Engineer: The target is a bacterial type 12 methyltransferase: MPCDDDCPLCGGSSEAFFREGAREYLRCGTCALTFVPARGHSDPARERERYAKHRNEPEDAGYRAFLDRLLVPLCAKLTAGAAGLDYGCGPGPTASRMLAQRGFPTRDYDPYFAPDADALRRTYGFIVCTEVLEHLRRPAEDLACLDALLAPGGWLGAMTGVLEDDAAFPGWWYRNDFTHIAFYRPETLDWVARRFGWSLERPSRDAALFLKPLSRIMS

The starting design is a 65-residue minibinder: SEEYFKILQRLIDSVQQFEDYGSLEEEDRQELERIKQLLRENPNDPEIWQKLNEEFMEVQKEYLQ

Here is the predicted structure of the unmutated complex.
């Protein structure tokens, strides 16, 4: 299957990186994304059933603390009352509720659990994308969509597990979730920032803040 | 020694990251804390690390099917 081996993020050539049983992981030589080729992806219906069982309860203090590794530093960047989008919010929209409680009105979007097409016809002062990147079959398309939705000067906050040391990958629990098909390295996040002209800050290992620059229309 | 330290630290970090993933039942969170404590207490015993990793894998199965 020759086209399955191309990097789904940058289109670059990839090579074998790791294998366990039938599950293959490729490494992109250009952007360093580690990914499961399309031949190894699960059936979408099985994935939706898994997502529906996700226990992201709004009252779960541990999960709220986890999200705050992104949300606290994100909110520090935002102007008062900035309006945003929770992209890929899932069945329990905990992040948008936390943001709204902090004065940042946030719309929810998810293709399965909140398929509000009007949410994708606006621009936002910020977007959060938590526990989404690792699931994307076509991350280049989703990231291009996010760029179009983000207002100039806006912030994209993303959370995903980051692979900092390749030697950790074989024993890394993050690959044991069958819905995780894309694994980002620090270099990969840098590549994303360069691709879209965003600047990047990393407030913690698994949290990234991207800033879309102000429009040159000011010239 | 340095290699042992790196292997041990990777395992401790992996358990911590899974715990931080959220939505754990309290009993499971306490089990992960116990595993991390035992890893730190046994910095030169890879057989103990293997056993503790197997216990970590059992917790994972409850969440990562």
């Amino acid at each position: 299957m020759p086209c399955d081996d191309d990097c789904p993020l940058c289109g670059g050539s990839s090579e074998a990186f790791f294998r366990e049983g039938a599950r293959e992981y490729l490494r992109c030589g250009t952007c360093a994304l580690t990914f499961v080729p399309a031949r190894g992806h699960s059936d979408p219906a099985r994935e939706r059933e898994r997502y529906a069982k996700h226990r992201n309860e709004p009252e779960d203090a541990g999960y709220r603390a986890f999200l705050d590794r992104l949300l606290v530093p994100l909110c520090a960047k935002l102007t008062a009352g900035a309006a945003g989008l929770d992209y890929g919010c899932g069945p329990g929209p905990t992040a948008s509720r936390m943001l709204a409680q902090r004065g940042f009105p946030t719309r929810d979007y998810d293709p399965y659990f909140a398929p509000d097409a009007d949410a994708l016809r606006r621009t936002y002062g910020f977007i959060v994308c938590t526990e989404v990147l690792e699931h994307l079959r076509r991350p280049a398309e989703d990231l291009a969509c996010l760029d179009a939705l983000l207002a100039p000067g806006g912030w994209l906050g993303a959370m995903t597990g980051v692979l900092e040391d390749d030697a950790a990958f074989p024993g890394w629990w993050y690959r044991n979730d069958f819905t995780h098909i894309a694994f980002y390295r620090p270099e990969t996040l840098d590549w994303v920032a360069r691709r879209f002209g965003w600047s990047l800050e990393r407030p913690s290992r698994d949290a990234a803040l991207f800033l879309k620059p102000l429009s040159r229309i000011m010239s | 020694s340095e290699e042992y330290f790196k292997i041990l630290q990777r395992l401790i970090d992996s358990v911590q990251q899974f715990e931080d993933y959220g939505s754990l039942e309290e009993e499971d969170r306490q089990e992960l804390e116990r595993i991390k404590q035992l890893l730190r207490e046994n910095p030169n015993d890879p057989e103990i690390w293997q056993k503790l990793n197997e216990e970590f894998m059992e917790v994972q199965k409850e969440y990562l099917q």

Where do they meet?

Analyst: The binder's first and third helices lie against target Trp173 and its neighbors, with salt bridges to target Asp165 and Arg69. All structures and outcomes here are computed, not measured. Every swap is in the binder, and the residues it contacts are the target's.

Engineer: Take p.Gln17Asn + p.Tyr63Arg + p.Gln65Met. Gln17 hydrogen-bonds to target Trp172, Trp173 and Asp206, Tyr63's backbone bonds to Arg50, and Gln65 grazes Phe178. Which is predicted to bind more tightly, variant or start?

Analyst: The start, by far. The variant has no reliable pose. The shorter Asn may miss Gln's partners, but any of the swaps could contribute.

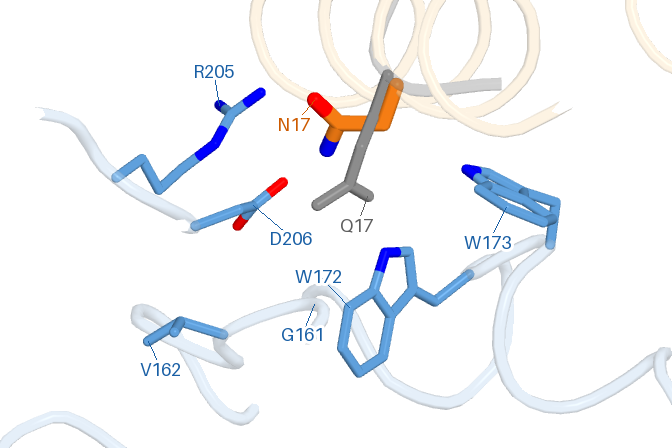
The p.Gln17Asn swap, overlaid on the earlier pose near target Trp172, Trp173 and Asp206, with the old side chain gray, the new orange and target residues blue. Dashes in these pictures mark polar contacts in a single prediction; the discussion ignores those that don't recur across predictions.

Engineer: Would p.Gln17Glu + p.Tyr21Arg mature affinity? Gln17 has those same bonds, and Tyr21 rests on target Trp173.

Analyst: Yes, predicted affinity rises, making this the current lead. Glu17 keeps both tryptophan bonds, while Arg21 packs against Phe66 and Trp173 and forms a salt bridge with Glu131. That charge pair may help, although binder Asp20 loses its bridge to Arg69.

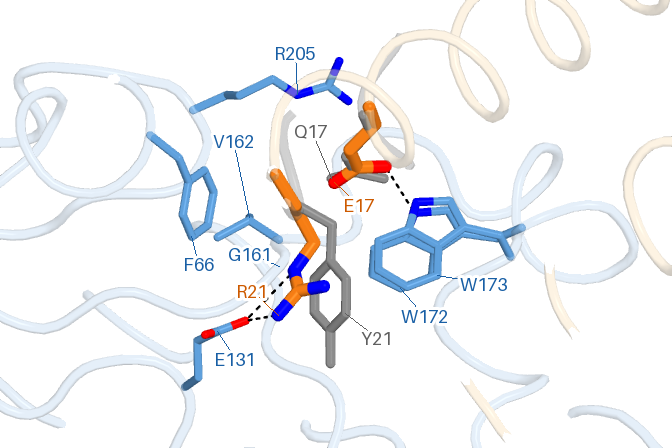
The p.Tyr21Arg + p.Gln17Glu swaps, with target Phe66, Glu131, Trp172 and Trp173.

Engineer: Would p.Ser14Asn + p.Arg21Tyr + p.Ser23Gly strengthen the grip? Ser14 bonds to the target backbone at Gly171 and Trp173, Arg21 has its new contacts, and Ser23 bonds to target Asp60.

Analyst: Yes, the modelled grip strengthens, and all three carry forward. Asn14 keeps those bonds and adds packing against both tryptophans, a plausible gain. Tyr21 lies against Glu131 and Trp173, Gly23's backbone bonds to Asp60, and Asp20 regains Arg69. The Glu131 bridge appears dispensable.

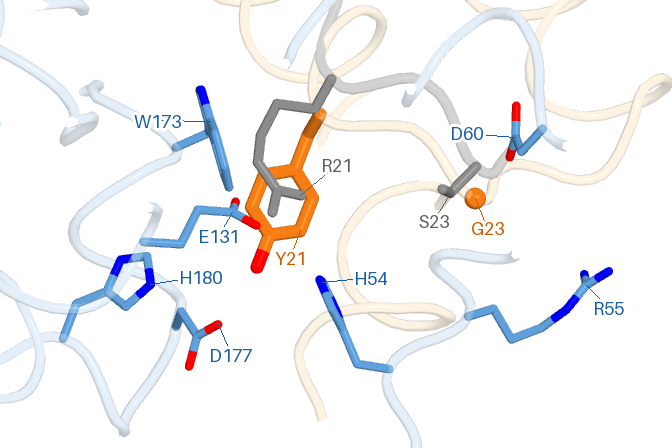
The p.Arg21Tyr + p.Ser23Gly swaps, with target Asp60, Glu131 and Trp173.

Engineer: In p.Asp20Asn + p.Tyr63Arg, the old Asp20 pairs with target Arg69, and Tyr63's backbone bonds to Arg50. Does the variant or the current lead bind more tightly?

Analyst: The lead is predicted to. Asn20 only brushes Phe66 and Arg69, and Arg63 only brushes His54 and Asn56. Neutral Asn cannot form the salt bridge, which may explain part of the drop.

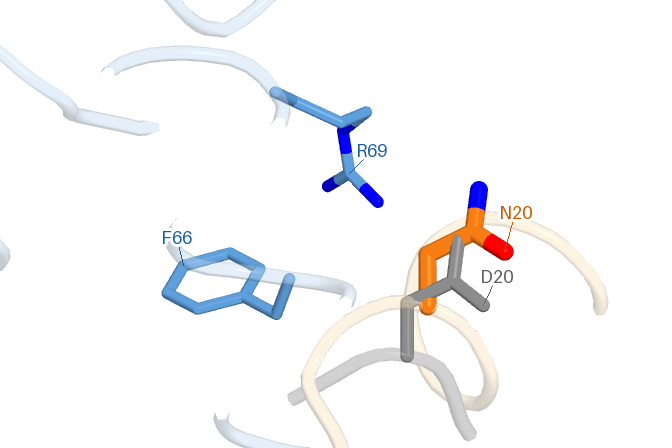
The p.Asp20Asn swap, with target Phe66 and Arg69.

Engineer: Is p.Arg10Gln + p.Glu17Arg + p.Gly23Leu affinity-maturing? Arg10 bridges to target Asp165, Glu17 bonds to both tryptophans, and Gly23's backbone bonds to Asp60.

Analyst: No, computed affinity erodes sharply, and no dependable pose emerges. Removing one charge and reversing another plausibly undoes the first helix's polar contacts.

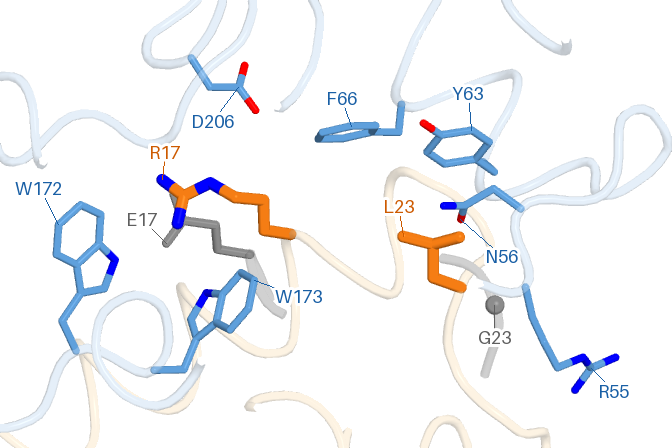
The p.Glu17Arg + p.Gly23Leu swaps, overlaid on the earlier pose near target Arg55, Trp172 and Trp173.

Engineer: Would p.Asp13Tyr + p.Gln65Phe tighten the hold? Asp13 barely reaches target Arg205, and Gln65 skims Arg50 and Lys53.

Analyst: No, predicted binding stays roughly level, so the lead stands. Tyr13 packs against Arg205, Phe65 grazes Asn176, and Gly23 loses its Asp60 bond. Rings at these margins seem to add little.

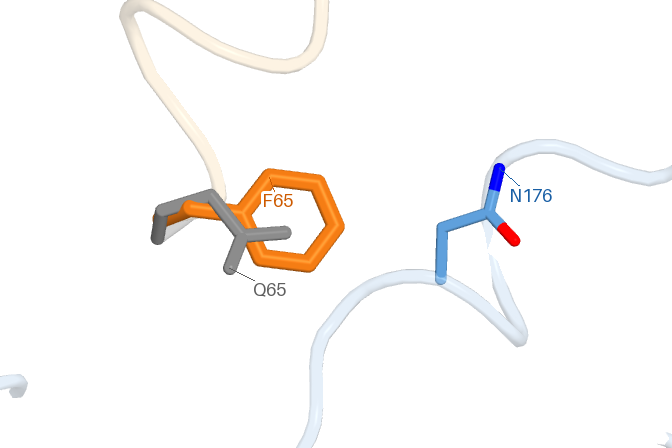
The p.Gln65Phe swap, with target Asn176.

Engineer: Consider p.Gly22Met + p.Gln37Lys, where neither old residue has a steady target contact. Which binds more tightly, variant or lead?

Analyst: The variant, in the predictions, and it becomes the current lead. Met22 reaches from its loop onto target Trp173, while Lys37 in the second helix has no lasting partner. Gly23's Asp60 bond goes. Extra hydrophobic cover for Trp173 is the likelier reason, though the swaps aren't separated.

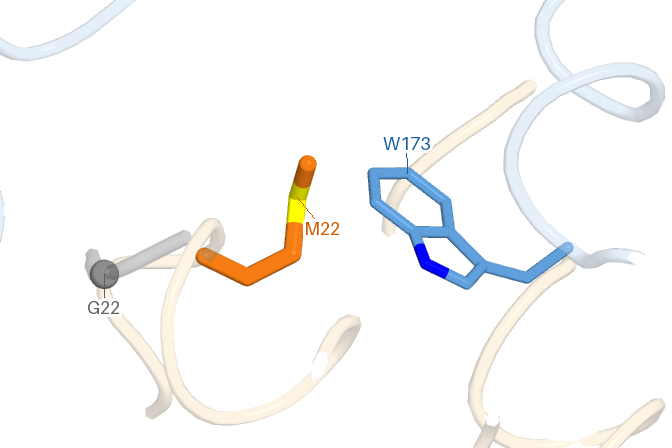
The p.Gly22Met swap, with target Trp173.

Engineer: Would p.Tyr21Ser + p.Gln60Trp mature affinity? Tyr21 now packs against target Phe66, Trp173 and Tyr174 and bonds to Asp206. Binder Gln60 touches Trp173 and bonds to Asn176.

Analyst: No, predicted affinity falls steeply, and the pose is uncertain. Ser is probably too small to fill Tyr's space, and the bulky Trp60 may crowd the interface.

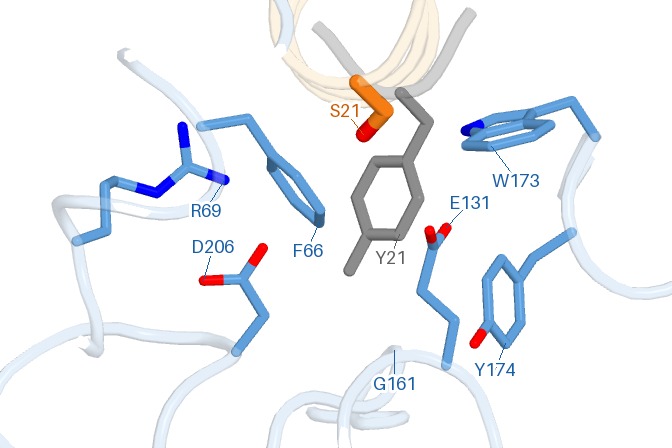
The p.Tyr21Ser swap, with target Phe66, Trp173, Tyr174 and Asp206.

Engineer: Does p.Glu17Ala + p.Phe18His + p.Gln60Met firm up the grip? All three old residues lie against target Trp173, with Glu17 and Gln60 also making hydrogen bonds.

Analyst: No, the modelled grip is much weaker, without a trustworthy pose. Ala and Met likely forfeit those bonds, and His is more polar than Phe.

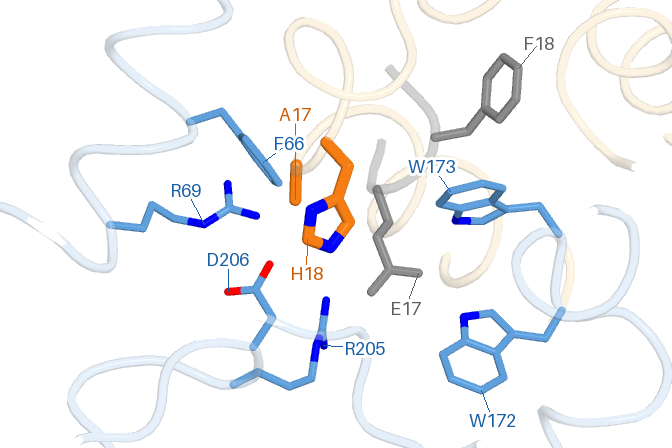
The p.Phe18His + p.Glu17Ala swaps, overlaid on the earlier pose near target Trp172 and Trp173.

Engineer: Compare p.Arg10Ile + p.Glu17Phe + p.Gln65Glu with the lead. Arg10 pairs with target Asp165 and touches Ala168, Glu17 bonds to the tryptophans, and Gln65's backbone bonds to Arg50. Which binds more tightly?

Analyst: The lead, by a wide predicted margin. Ile10 keeps only Ala168, though binder Lys6 picks up Asp165, and Glu65 just grazes Lys53. Phe17 packs broadly, including against Phe66 and both tryptophans, but loses the hydrogen bonds. Packing apparently doesn't replace them.

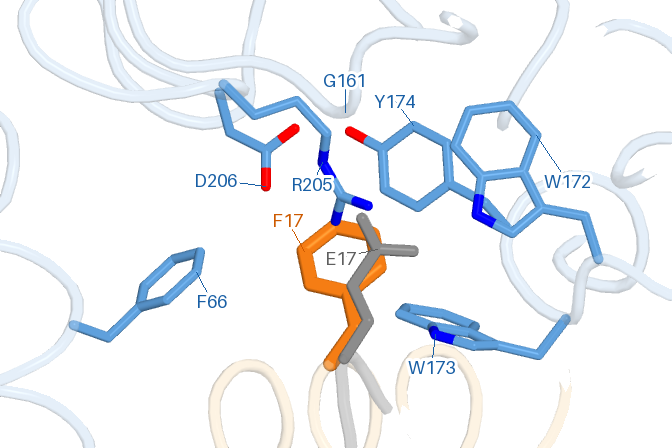
The p.Glu17Phe swap, with target Phe66, Trp172, Trp173 and Tyr174.

Engineer: Would p.Arg10His + p.Phe18Met count as maturation? Arg10 has its target Asp165 bridge, and Phe18 rests on Trp173.

Analyst: No, expected affinity declines. His10 makes a hydrogen bond to Asp165 in place of the salt bridge, and Met18 still touches Trp173. Losing either the charge or the ring could account for it.

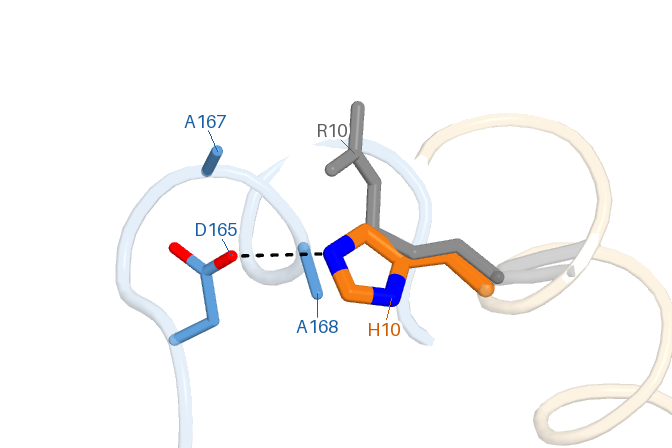
The p.Arg10His swap, with target Asp165, Ala167 and Ala168.

Engineer: Would p.Met22Trp + p.Tyr63Trp strengthen binding? Met22 covers target Trp173, and Tyr63 now only skims Arg50.

Analyst: No, predicted binding weakens greatly. Trp22 makes only glancing contacts, Trp173 included, and Trp63 still skims Arg50. Binder Asp13 gains a bridge to Arg205, but Trp22 may be too bulky to settle where Met does.

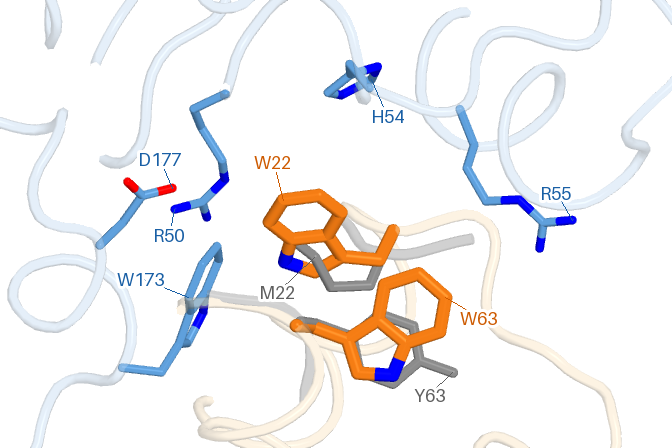
The p.Met22Trp + p.Tyr63Trp swaps, with target Arg50, His54, Trp173 and Asp177.

Engineer: With p.Glu17Trp + p.Gln60Ile, the old Glu17 bonds to both target tryptophans and Gln60 to Asn176. Is the variant or the lead tighter?

Analyst: The lead is computed to be far tighter. Trp17 packs widely from Phe66 to Asp206 and Ile60 touches Trp173, but neither keeps its hydrogen bonds. The pose shifts, costing Asn14 its Gly171 bond and bringing binder Arg10 near the like-charged target Arg205. The large ring may displace the helix.

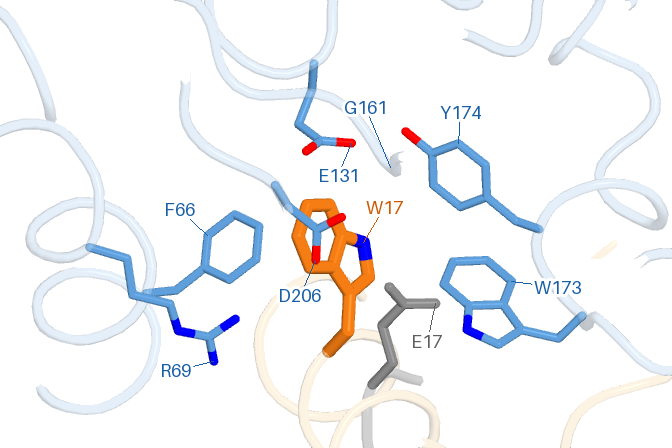
The p.Glu17Trp swap, with target Phe66, Gly161, Trp173, Tyr174 and Asp206.

Engineer: Is p.Glu17Met + p.Asp20Ile a maturing change? The old acids engage the target's tryptophans and Arg69, respectively.

Analyst: No, predicted affinity drops heavily. Both new side chains pack only against Phe66. Hydrophobic contact there seems a poor trade for the hydrogen bonds and salt bridge.

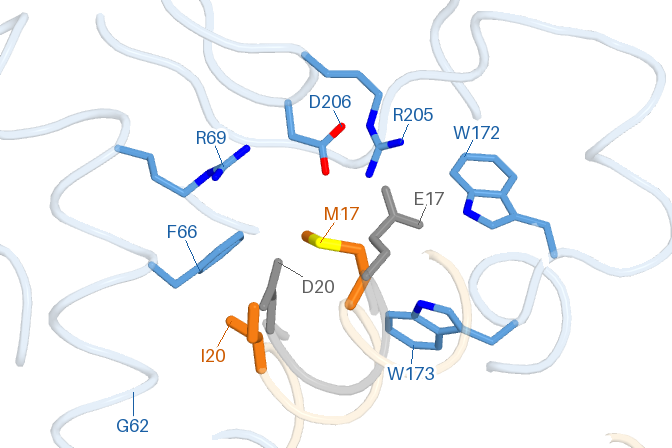
The p.Glu17Met + p.Asp20Ile swaps, with target Phe66, Arg69, Trp172 and Trp173.

Engineer: Would p.Phe18Leu + p.Asp20Glu improve the grip? Phe18 lies on target Trp173, and Asp20 pairs with Arg69.

Analyst: No, the modelled grip loosens. Leu18 still meets Trp173, and Glu20 bridges to both Arg69 and Arg205. However, binder Arg10 leaves Asp165 and Ala168 for Trp172, and Asn14 loses its Trp172 packing. Those losses, or the missing ring, may outweigh the added bridge.

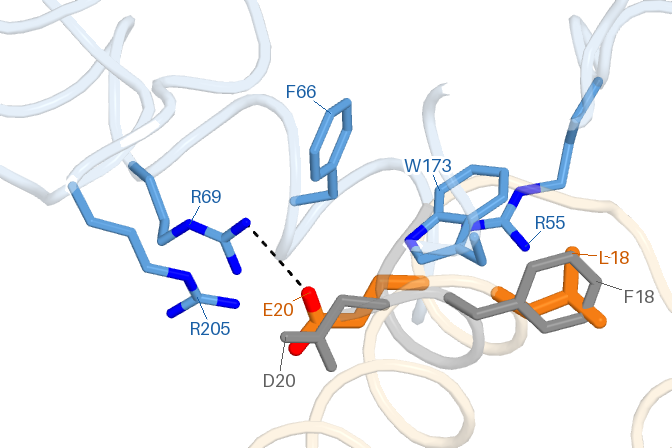
The p.Asp20Glu + p.Phe18Leu swaps, with target Arg69, Trp173 and Arg205.

Engineer: Consider p.Met22Ile + p.Gly23Ser. Met22 sits on target Trp173, while Gly23 has no stable partner. Which binds more tightly, variant or lead?

Analyst: Neither; the predictions look equivalent, so the lead stays. Ile22 also packs against Trp173, suggesting another medium-sized hydrophobic residue can serve. Ser23 bonds to target Asp60 with no evident benefit.

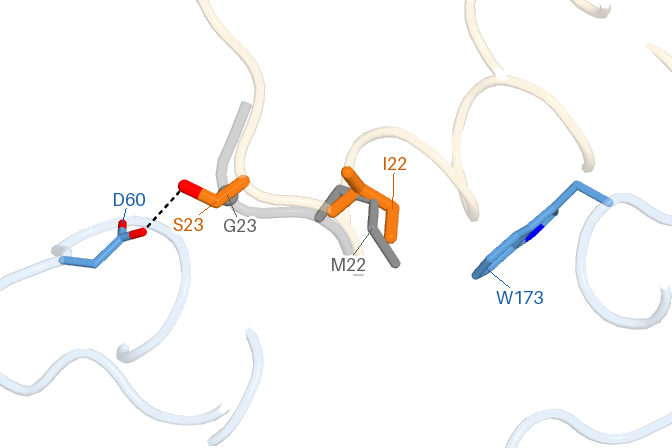
The p.Met22Ile + p.Gly23Ser swaps, with target Asp60 and Trp173.

Engineer: Which design is best overall?

Analyst: The one carrying p.Ser14Asn + p.Gln17Glu + p.Gly22Met + p.Ser23Gly + p.Gln37Lys, with a confident modelled interface and far better predicted binding than the start: SEEYFKILQRLIDNVQEFEDYMGLEEEDRQELERIKKLLRENPNDPEIWQKLNEEFMEVQKEYLQ

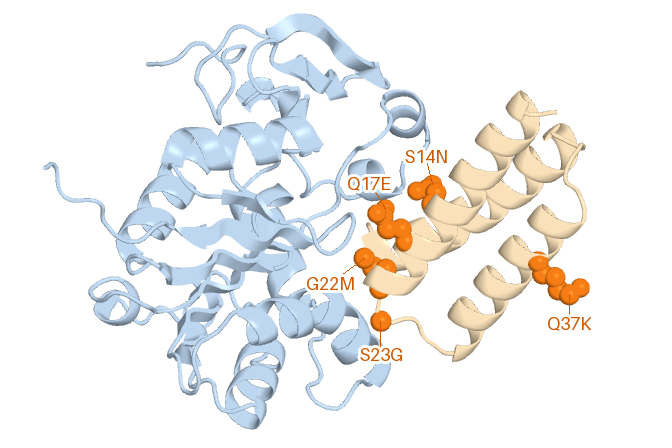
The whole final complex, with the target pale blue, the binder pale orange and side chains that differ from the start as orange spheres.

Engineer: What does this target want from a binder?

Analyst: The predictions favor surrounding target Trp173 with binder Phe18, Tyr21, Phe56, Leu64 and a medium-sized hydrophobic residue at 22, Met or Ile. They favor polar partners alongside: Asn14 for the target backbone, Glu17 for both tryptophans and Gln60 for Asn176. On the flanks, binder Arg10 and Asp20 complement target Asp165 and Arg69.

They disfavor anything tried at 17 besides Glu or Gln, hydrophobic residues at 60, Ser at 21, Trp at 22, and replacing Arg10, Phe18 or Asp20. Because the swaps come in groups, each preference is an inference. Across them, added packing that sacrifices hydrogen bonds around the tryptophans is consistently predicted to bind worse.